Student: The target is the Activator of Hsp90 ATPase homologue 1/2-like C-terminal domain-containing protein from Actinoplanes.

Target sequence: MGFPDRIERTLELTHSPERVWQALTTADGLGTWFGNSAEVDLRVGGQAVLTWTSGDKATLTIERLEEPLVFGYTWSLNGLPPEDPRRTYVEFTLTPSAAGTTLTMVESGFAQLPDDQHKTAFGGNTSGWTSELGELVEYLDGNS

Starting minibinder: SKKEKRKAYRAFVKSTMQEFGENYNKVMDSVPAEEAEKVMAAFQKESQKKLEFFLKLYDLLLQ

Tutor: All the structures and binding outcomes here are computed rather than measured.

Student: Binder Y24 hydrogen-bonds to the backbone of target K119 and rests on G123, while binder A36 touches target F3. Does Y24F/A36Y improve or worsen binding?

Tutor: It is predicted to worsen it. Binder Y36 reaches target F3 and K119, but F24 keeps only the G123 contact. The missing hydroxyl may be the cost, though the paired replacements share the result.

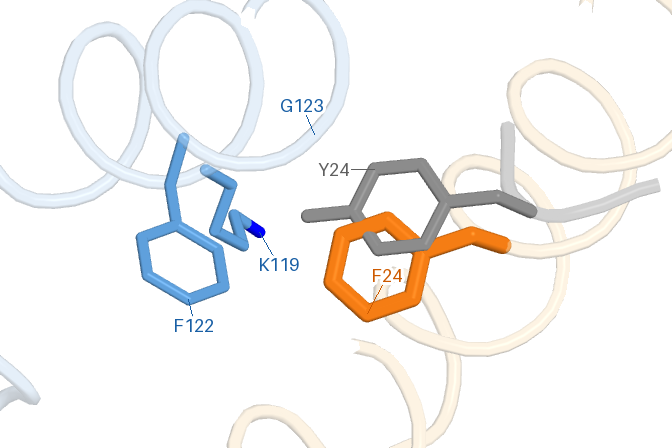
Y24F beside target K119, F122 and G123, with the old side chain gray, the new one orange and target residues blue. Each close-up shows one of several predicted models, with close polar atoms joined by dashes; the discussion ignores those that don't recur across predictions.

Student: In the second helix, binder E37 touches target G2 and F3, and binder M40 lies against target F3, P4, H118, K119 and F122. Is E37L/M40A a gain-of-binding variant?

Tutor: No, predicted binding is neutral, so the starting design stays. Both new side chains touch only target P4, while binder M28 picks up target F3. Methionine's broad contact may be dispensable, or the replacements may offset each other.

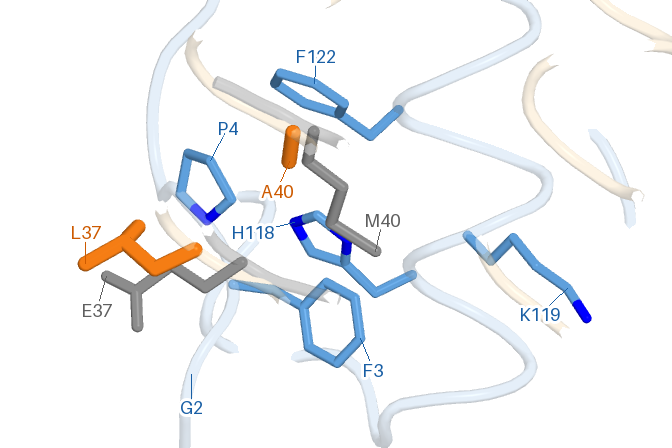
E37L/M40A with target G2, F3, P4, H118, K119 and F122.

Student: Binder R10 forms a salt bridge with target E138, and binder S47 hydrogen-bonds to target R9, T126 and T130. What does R10Y/S47E do?

Tutor: Decline, and a large one, in the prediction. The binder has no reliable placement, so there are no new contacts to interpret. Losing the charge pair or crowding the serine's site could each be responsible.

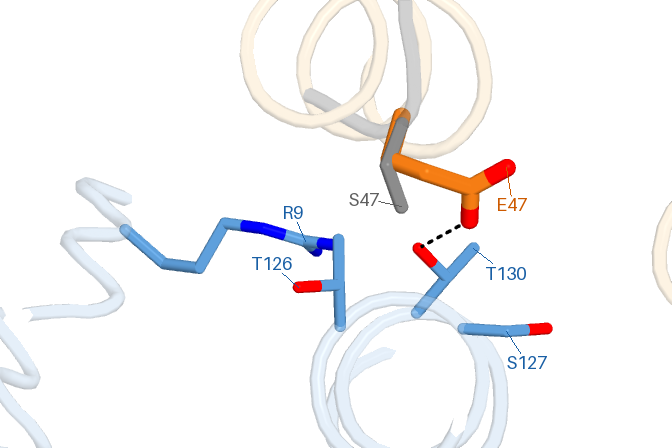
S47E with target R9, T126, S127 and T130.

Student: M40Q/S47D changes that same binder methionine and serine. What is your best estimate of its effect?

Tutor: It weakens binding greatly, by this estimate, and again the docking is uncertain. Both variants with an acid at binder position 47 fare badly, which suggests a poor fit despite nearby target R9, but neither isolates it.

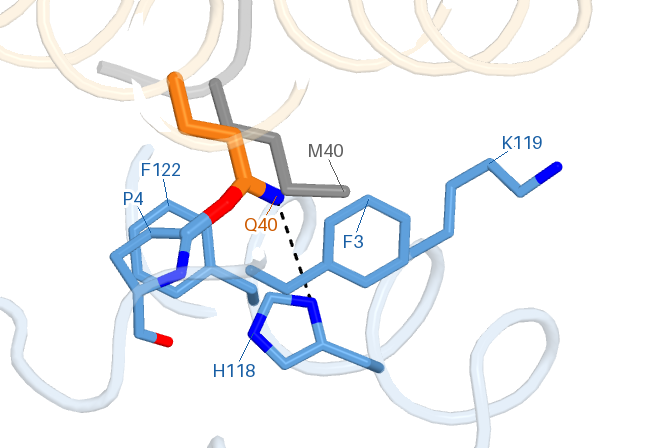
M40Q with target F3, P4, H118, K119 and F122.

Student: Y24N/E37P replaces the binder tyrosine on target K119 and G123 and the glutamate on target G2 and F3. Is it beneficial?

Tutor: No, it is predicted to be detrimental. Binder P37 keeps the glutamate's partners, but N24 makes no lasting contact, and binder F43 leaves target G123 and T126. Asparagine is probably too short to stand in for tyrosine, and proline may also strain the helix.

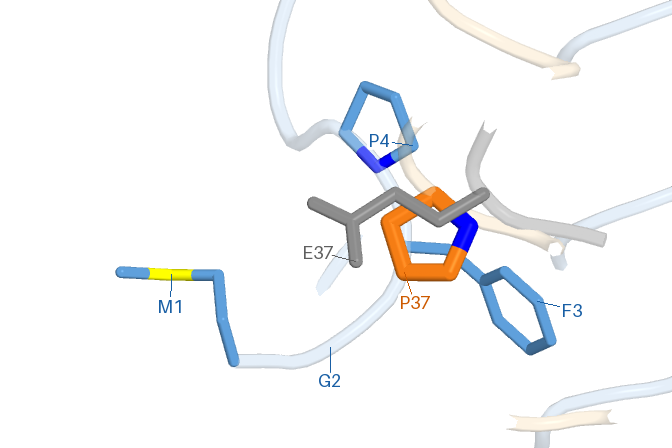
E37P with target M1, G2, F3 and P4.

Student: E37Q/S47R alters that binder glutamate again, along with the serine by target R9 and T130. Does binding improve or worsen?

Tutor: It worsens sharply in the model, with no dependable arrangement of the complex. A long, positive side chain could crowd the site and repel target R9, although E37Q's share is unknown.

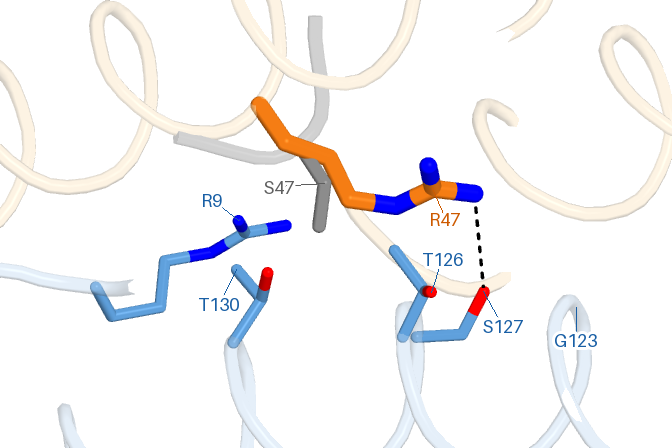
S47R with target R9, G123, T126, S127 and T130.

Student: M40S alone shortens the binder side chain spanning target F3, P4, H118, K119 and F122. Should it count as a gain?

Tutor: No, computed binding is about the same, and it is not kept. Binder S40 touches only target P4, while the backbone at binder M17 and G21 gains hydrogen bonds to target S127. The binder seems able to resettle without the methionine.

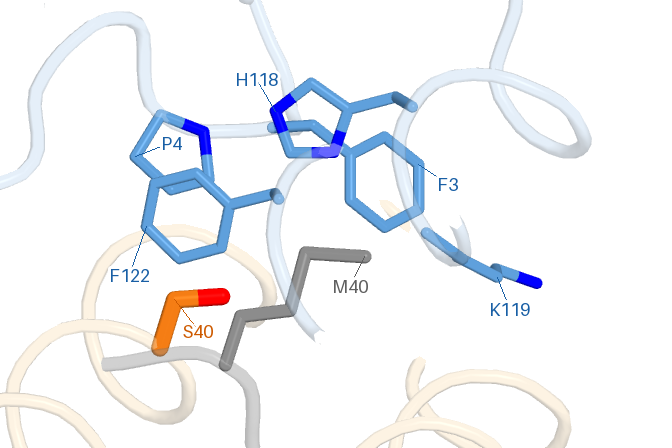
M40S with target F3, P4, H118, K119 and F122.

Student: And E37A alone, where the binder glutamate meets target G2 and F3? One word?

Tutor: Improvement, predicted to be large, making this the best design so far. Binder A37 sits against target M1 and F3. A small, helix-friendly side chain probably suits this greasy spot better than a charged one. Leucine, proline and glutamine also remove the charge, but their partner replacements may mask any benefit.

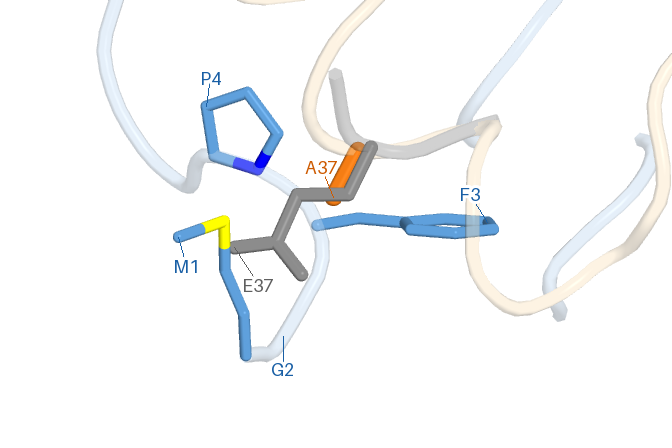
E37A with target M1, G2, F3 and P4.

Student: With A37 carried forward, binder Y9 only grazes target E138, and binder M17 rests on target S127 and T130. What is your estimate for Y9R/M17A?

Tutor: It weakens binding, by this estimate. Binder R9 forms salt bridges with target E138 and D141, but binder R10 shifts from E138 to target E135. Binder A17 contacts target S127, T130 and S131, while binder S47 loses some hydrogen bonding. The new charge pairs may simply displace useful interactions, or the methionine's bulk may be missed.

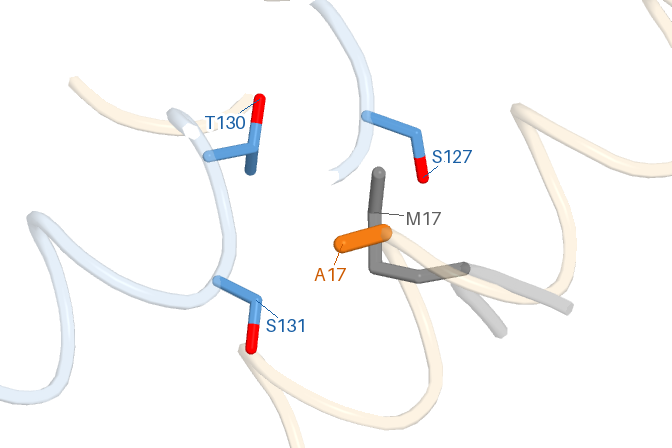
M17A with target S127, T130 and S131.

Student: Is R10N beneficial, at the binder arginine paired with target E138?

Tutor: No, it is predicted to be strongly detrimental. Binder N10 still hydrogen-bonds to E138, but the salt bridge is gone, and binder S47 and Q48 lose hydrogen bonds to target R9. This lone replacement suggests that a long, positive side chain matters opposite that acid.

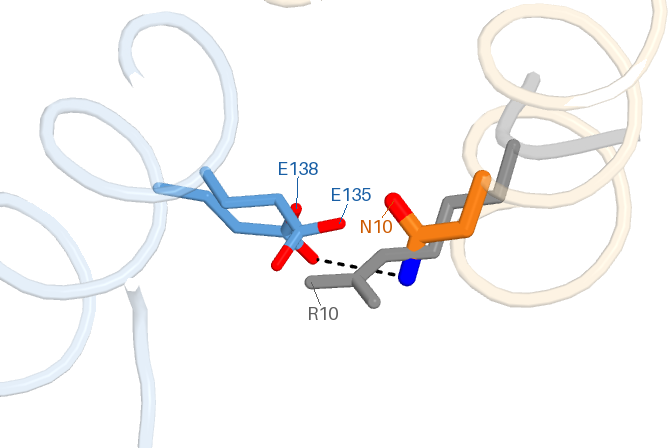
R10N with target E135 and E138.

Student: Binder S47 bonds to target R9, T126 and T130, while binder Y58 leans on target E138 and hydrogen-bonds to D141. Does S47A/Y58H improve or worsen binding?

Tutor: It is predicted to improve it, and both replacements join the best design so far. Binder A47 only brushes the serine's partners. Binder H58 keeps the tyrosine's contacts and adds target V137, and binder Y9 now hydrogen-bonds to the backbone of target G134. Smaller residues may let the helices settle better, though neither earns the credit alone.

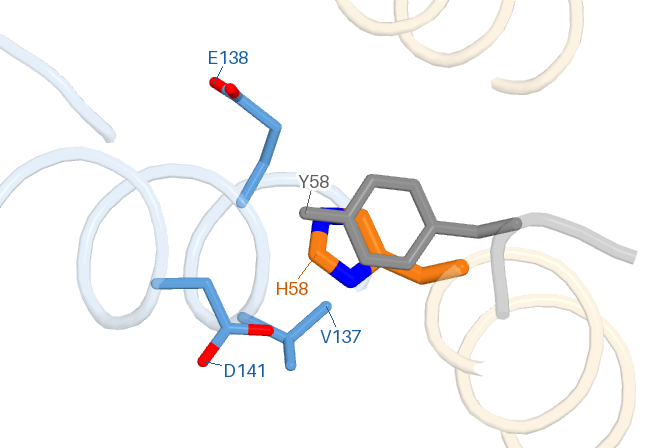
Y58H with target V137, E138 and D141.

Student: Binder L55 touches target L11 and V137, and binder H58 meets target V137, E138 and D141. Is L55Y/H58Y a gain-of-binding variant?

Tutor: No, it looks neutral in the model and is set aside. Binder Y55 adds contacts with target L13 and G134 and hydrogen bonds to the backbone of L133 and V137, while Y58 matches the histidine's contacts. The extra interactions bring no evident benefit, for reasons the contacts don't reveal.

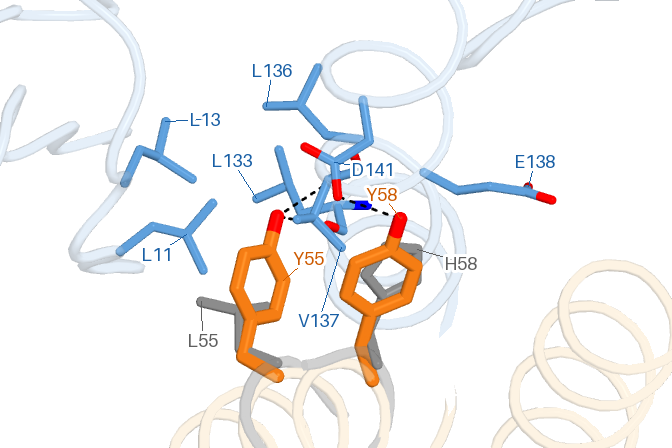
L55Y/H58Y with target L11, L13, L133, L136, V137, E138 and D141.

Student: Binder A47 is in only faint contact with target R9, T126 and T130. Can you describe A47V?

Tutor: Decline, a steep one by prediction. Binder V47 presses on target T126 and T130, but binder Y9 leaves target G134 and binder Q44 loses its bond to target R9. Even this modest branched side chain may wedge the helices apart, consistent with the poor showing of glutamate, aspartate and arginine here.

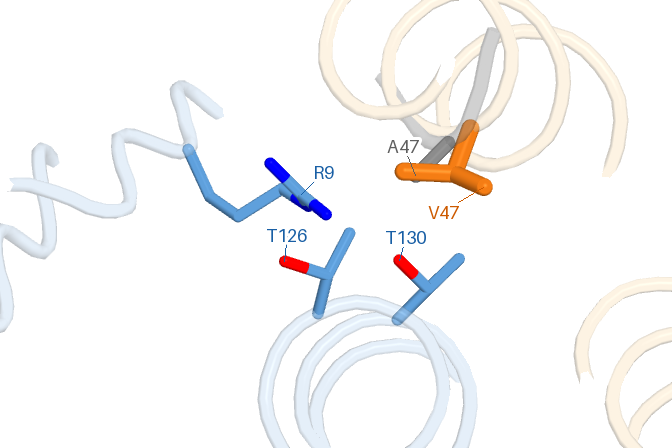
A47V with target R9, T126 and T130.

Student: Binder M28 touches target K119, and binder Q44 lies against target I7 and F122 and hydrogen-bonds to R9. How would you estimate M28I/Q44S?

Tutor: It preserves binding, by this estimate, and is not adopted. Binder I28 still meets target K119, and S44 keeps target R9 and F122 while losing I7. Each seems to cover most of its predecessor's role.

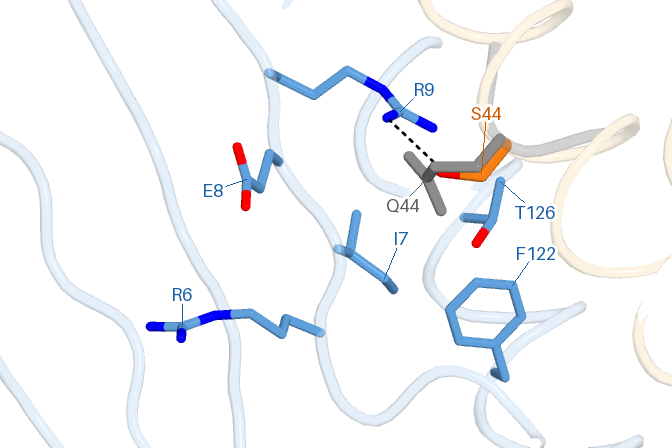
Q44S with target R6, I7, E8, R9, F122 and T126.

Student: F20H/Q44D changes the same binder glutamine, plus a binder phenylalanine that skims target T126 and S127. Is it beneficial?

Tutor: Yes, it is predicted to be, and it becomes the best design so far. Binder D44 forms a salt bridge with target R9 and touches F122 and T126, while H20 remains marginal. Binder K14 also gains contact with target E135. The new charge pair is a plausible cause, since serine offers only a hydrogen bond there, but F20H may contribute.

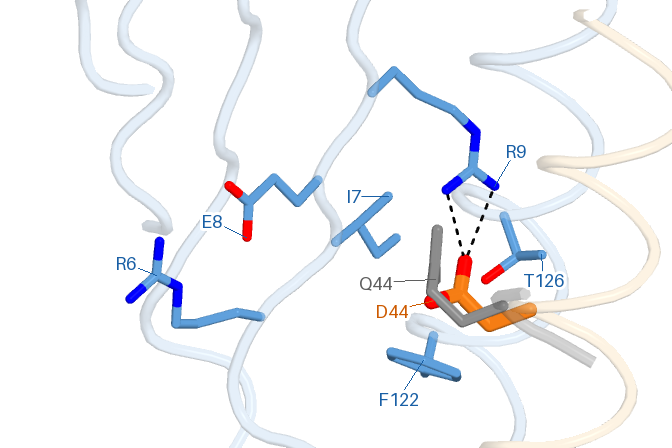
Q44D with target R6, I7, E8, R9, F122 and T126.

Student: Binder A42 has no consistent contact with the target. Does A42L improve or worsen binding?

Tutor: Neither; the prediction is neutral, so it is left out. Binder L42 makes no lasting contact either, so its added bulk probably has nothing to engage.

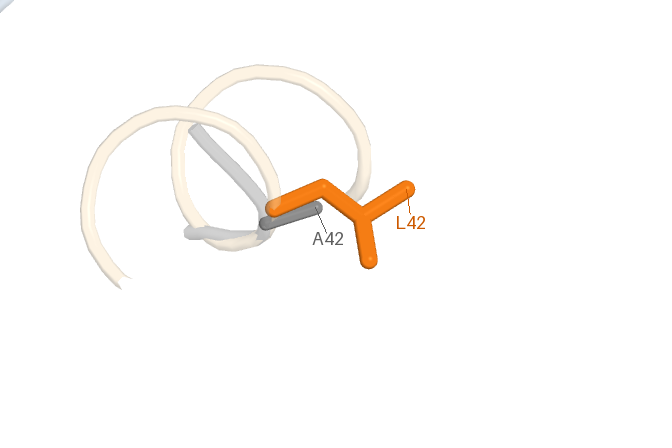
A42L, with no target residue near enough to be drawn.

Student: Which design is best overall?

Tutor: The one carrying F20H/E37A/Q44D/S47A/Y58H, which has a confidently modelled interface and is predicted to bind far better than the start.

Final sequence: SKKEKRKAYRAFVKSTMQEHGENYNKVMDSVPAEEAAKVMAAFDKEAQKKLEFFLKLHDLLLQ

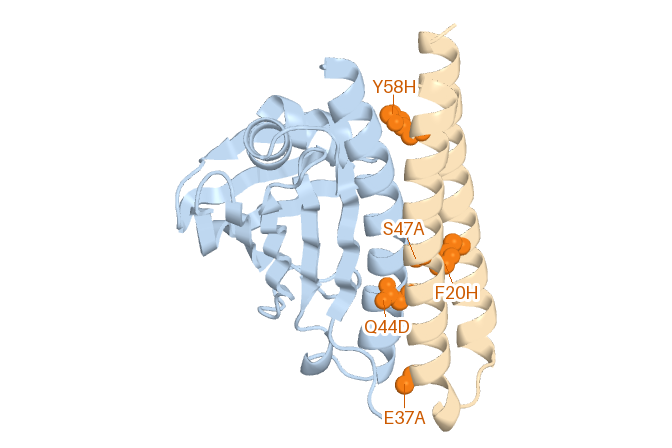
The whole final complex, with the target pale blue, the binder pale orange and side chains that differ from the start as orange spheres.

Student: What does this target want from a binder?

Tutor: The predictions favor matched charges around a closely fitting pair of helices. Binder position 10 needs a positive side chain for target E138, with binder R6 and K14 also facing that acidic stretch. An acid at binder 44 appears to suit target R9. Small residues are favored at binder 37, against target F3, and at binder 47, beside target T130.

Binder Y24 and M17 are worth retaining, though that evidence comes from paired replacements. Binder L51, F54 and L55 provide nonpolar contact around target L11, T130, L133 and V137, and histidine or tyrosine fits at 58. Binder 40 tolerates a small residue despite methionine's broad reach.

The predictions argue against anything larger than serine at binder 47, against removing the arginine at 10, and against adding contacts for their own sake, since new ones can displace those already holding the interface together.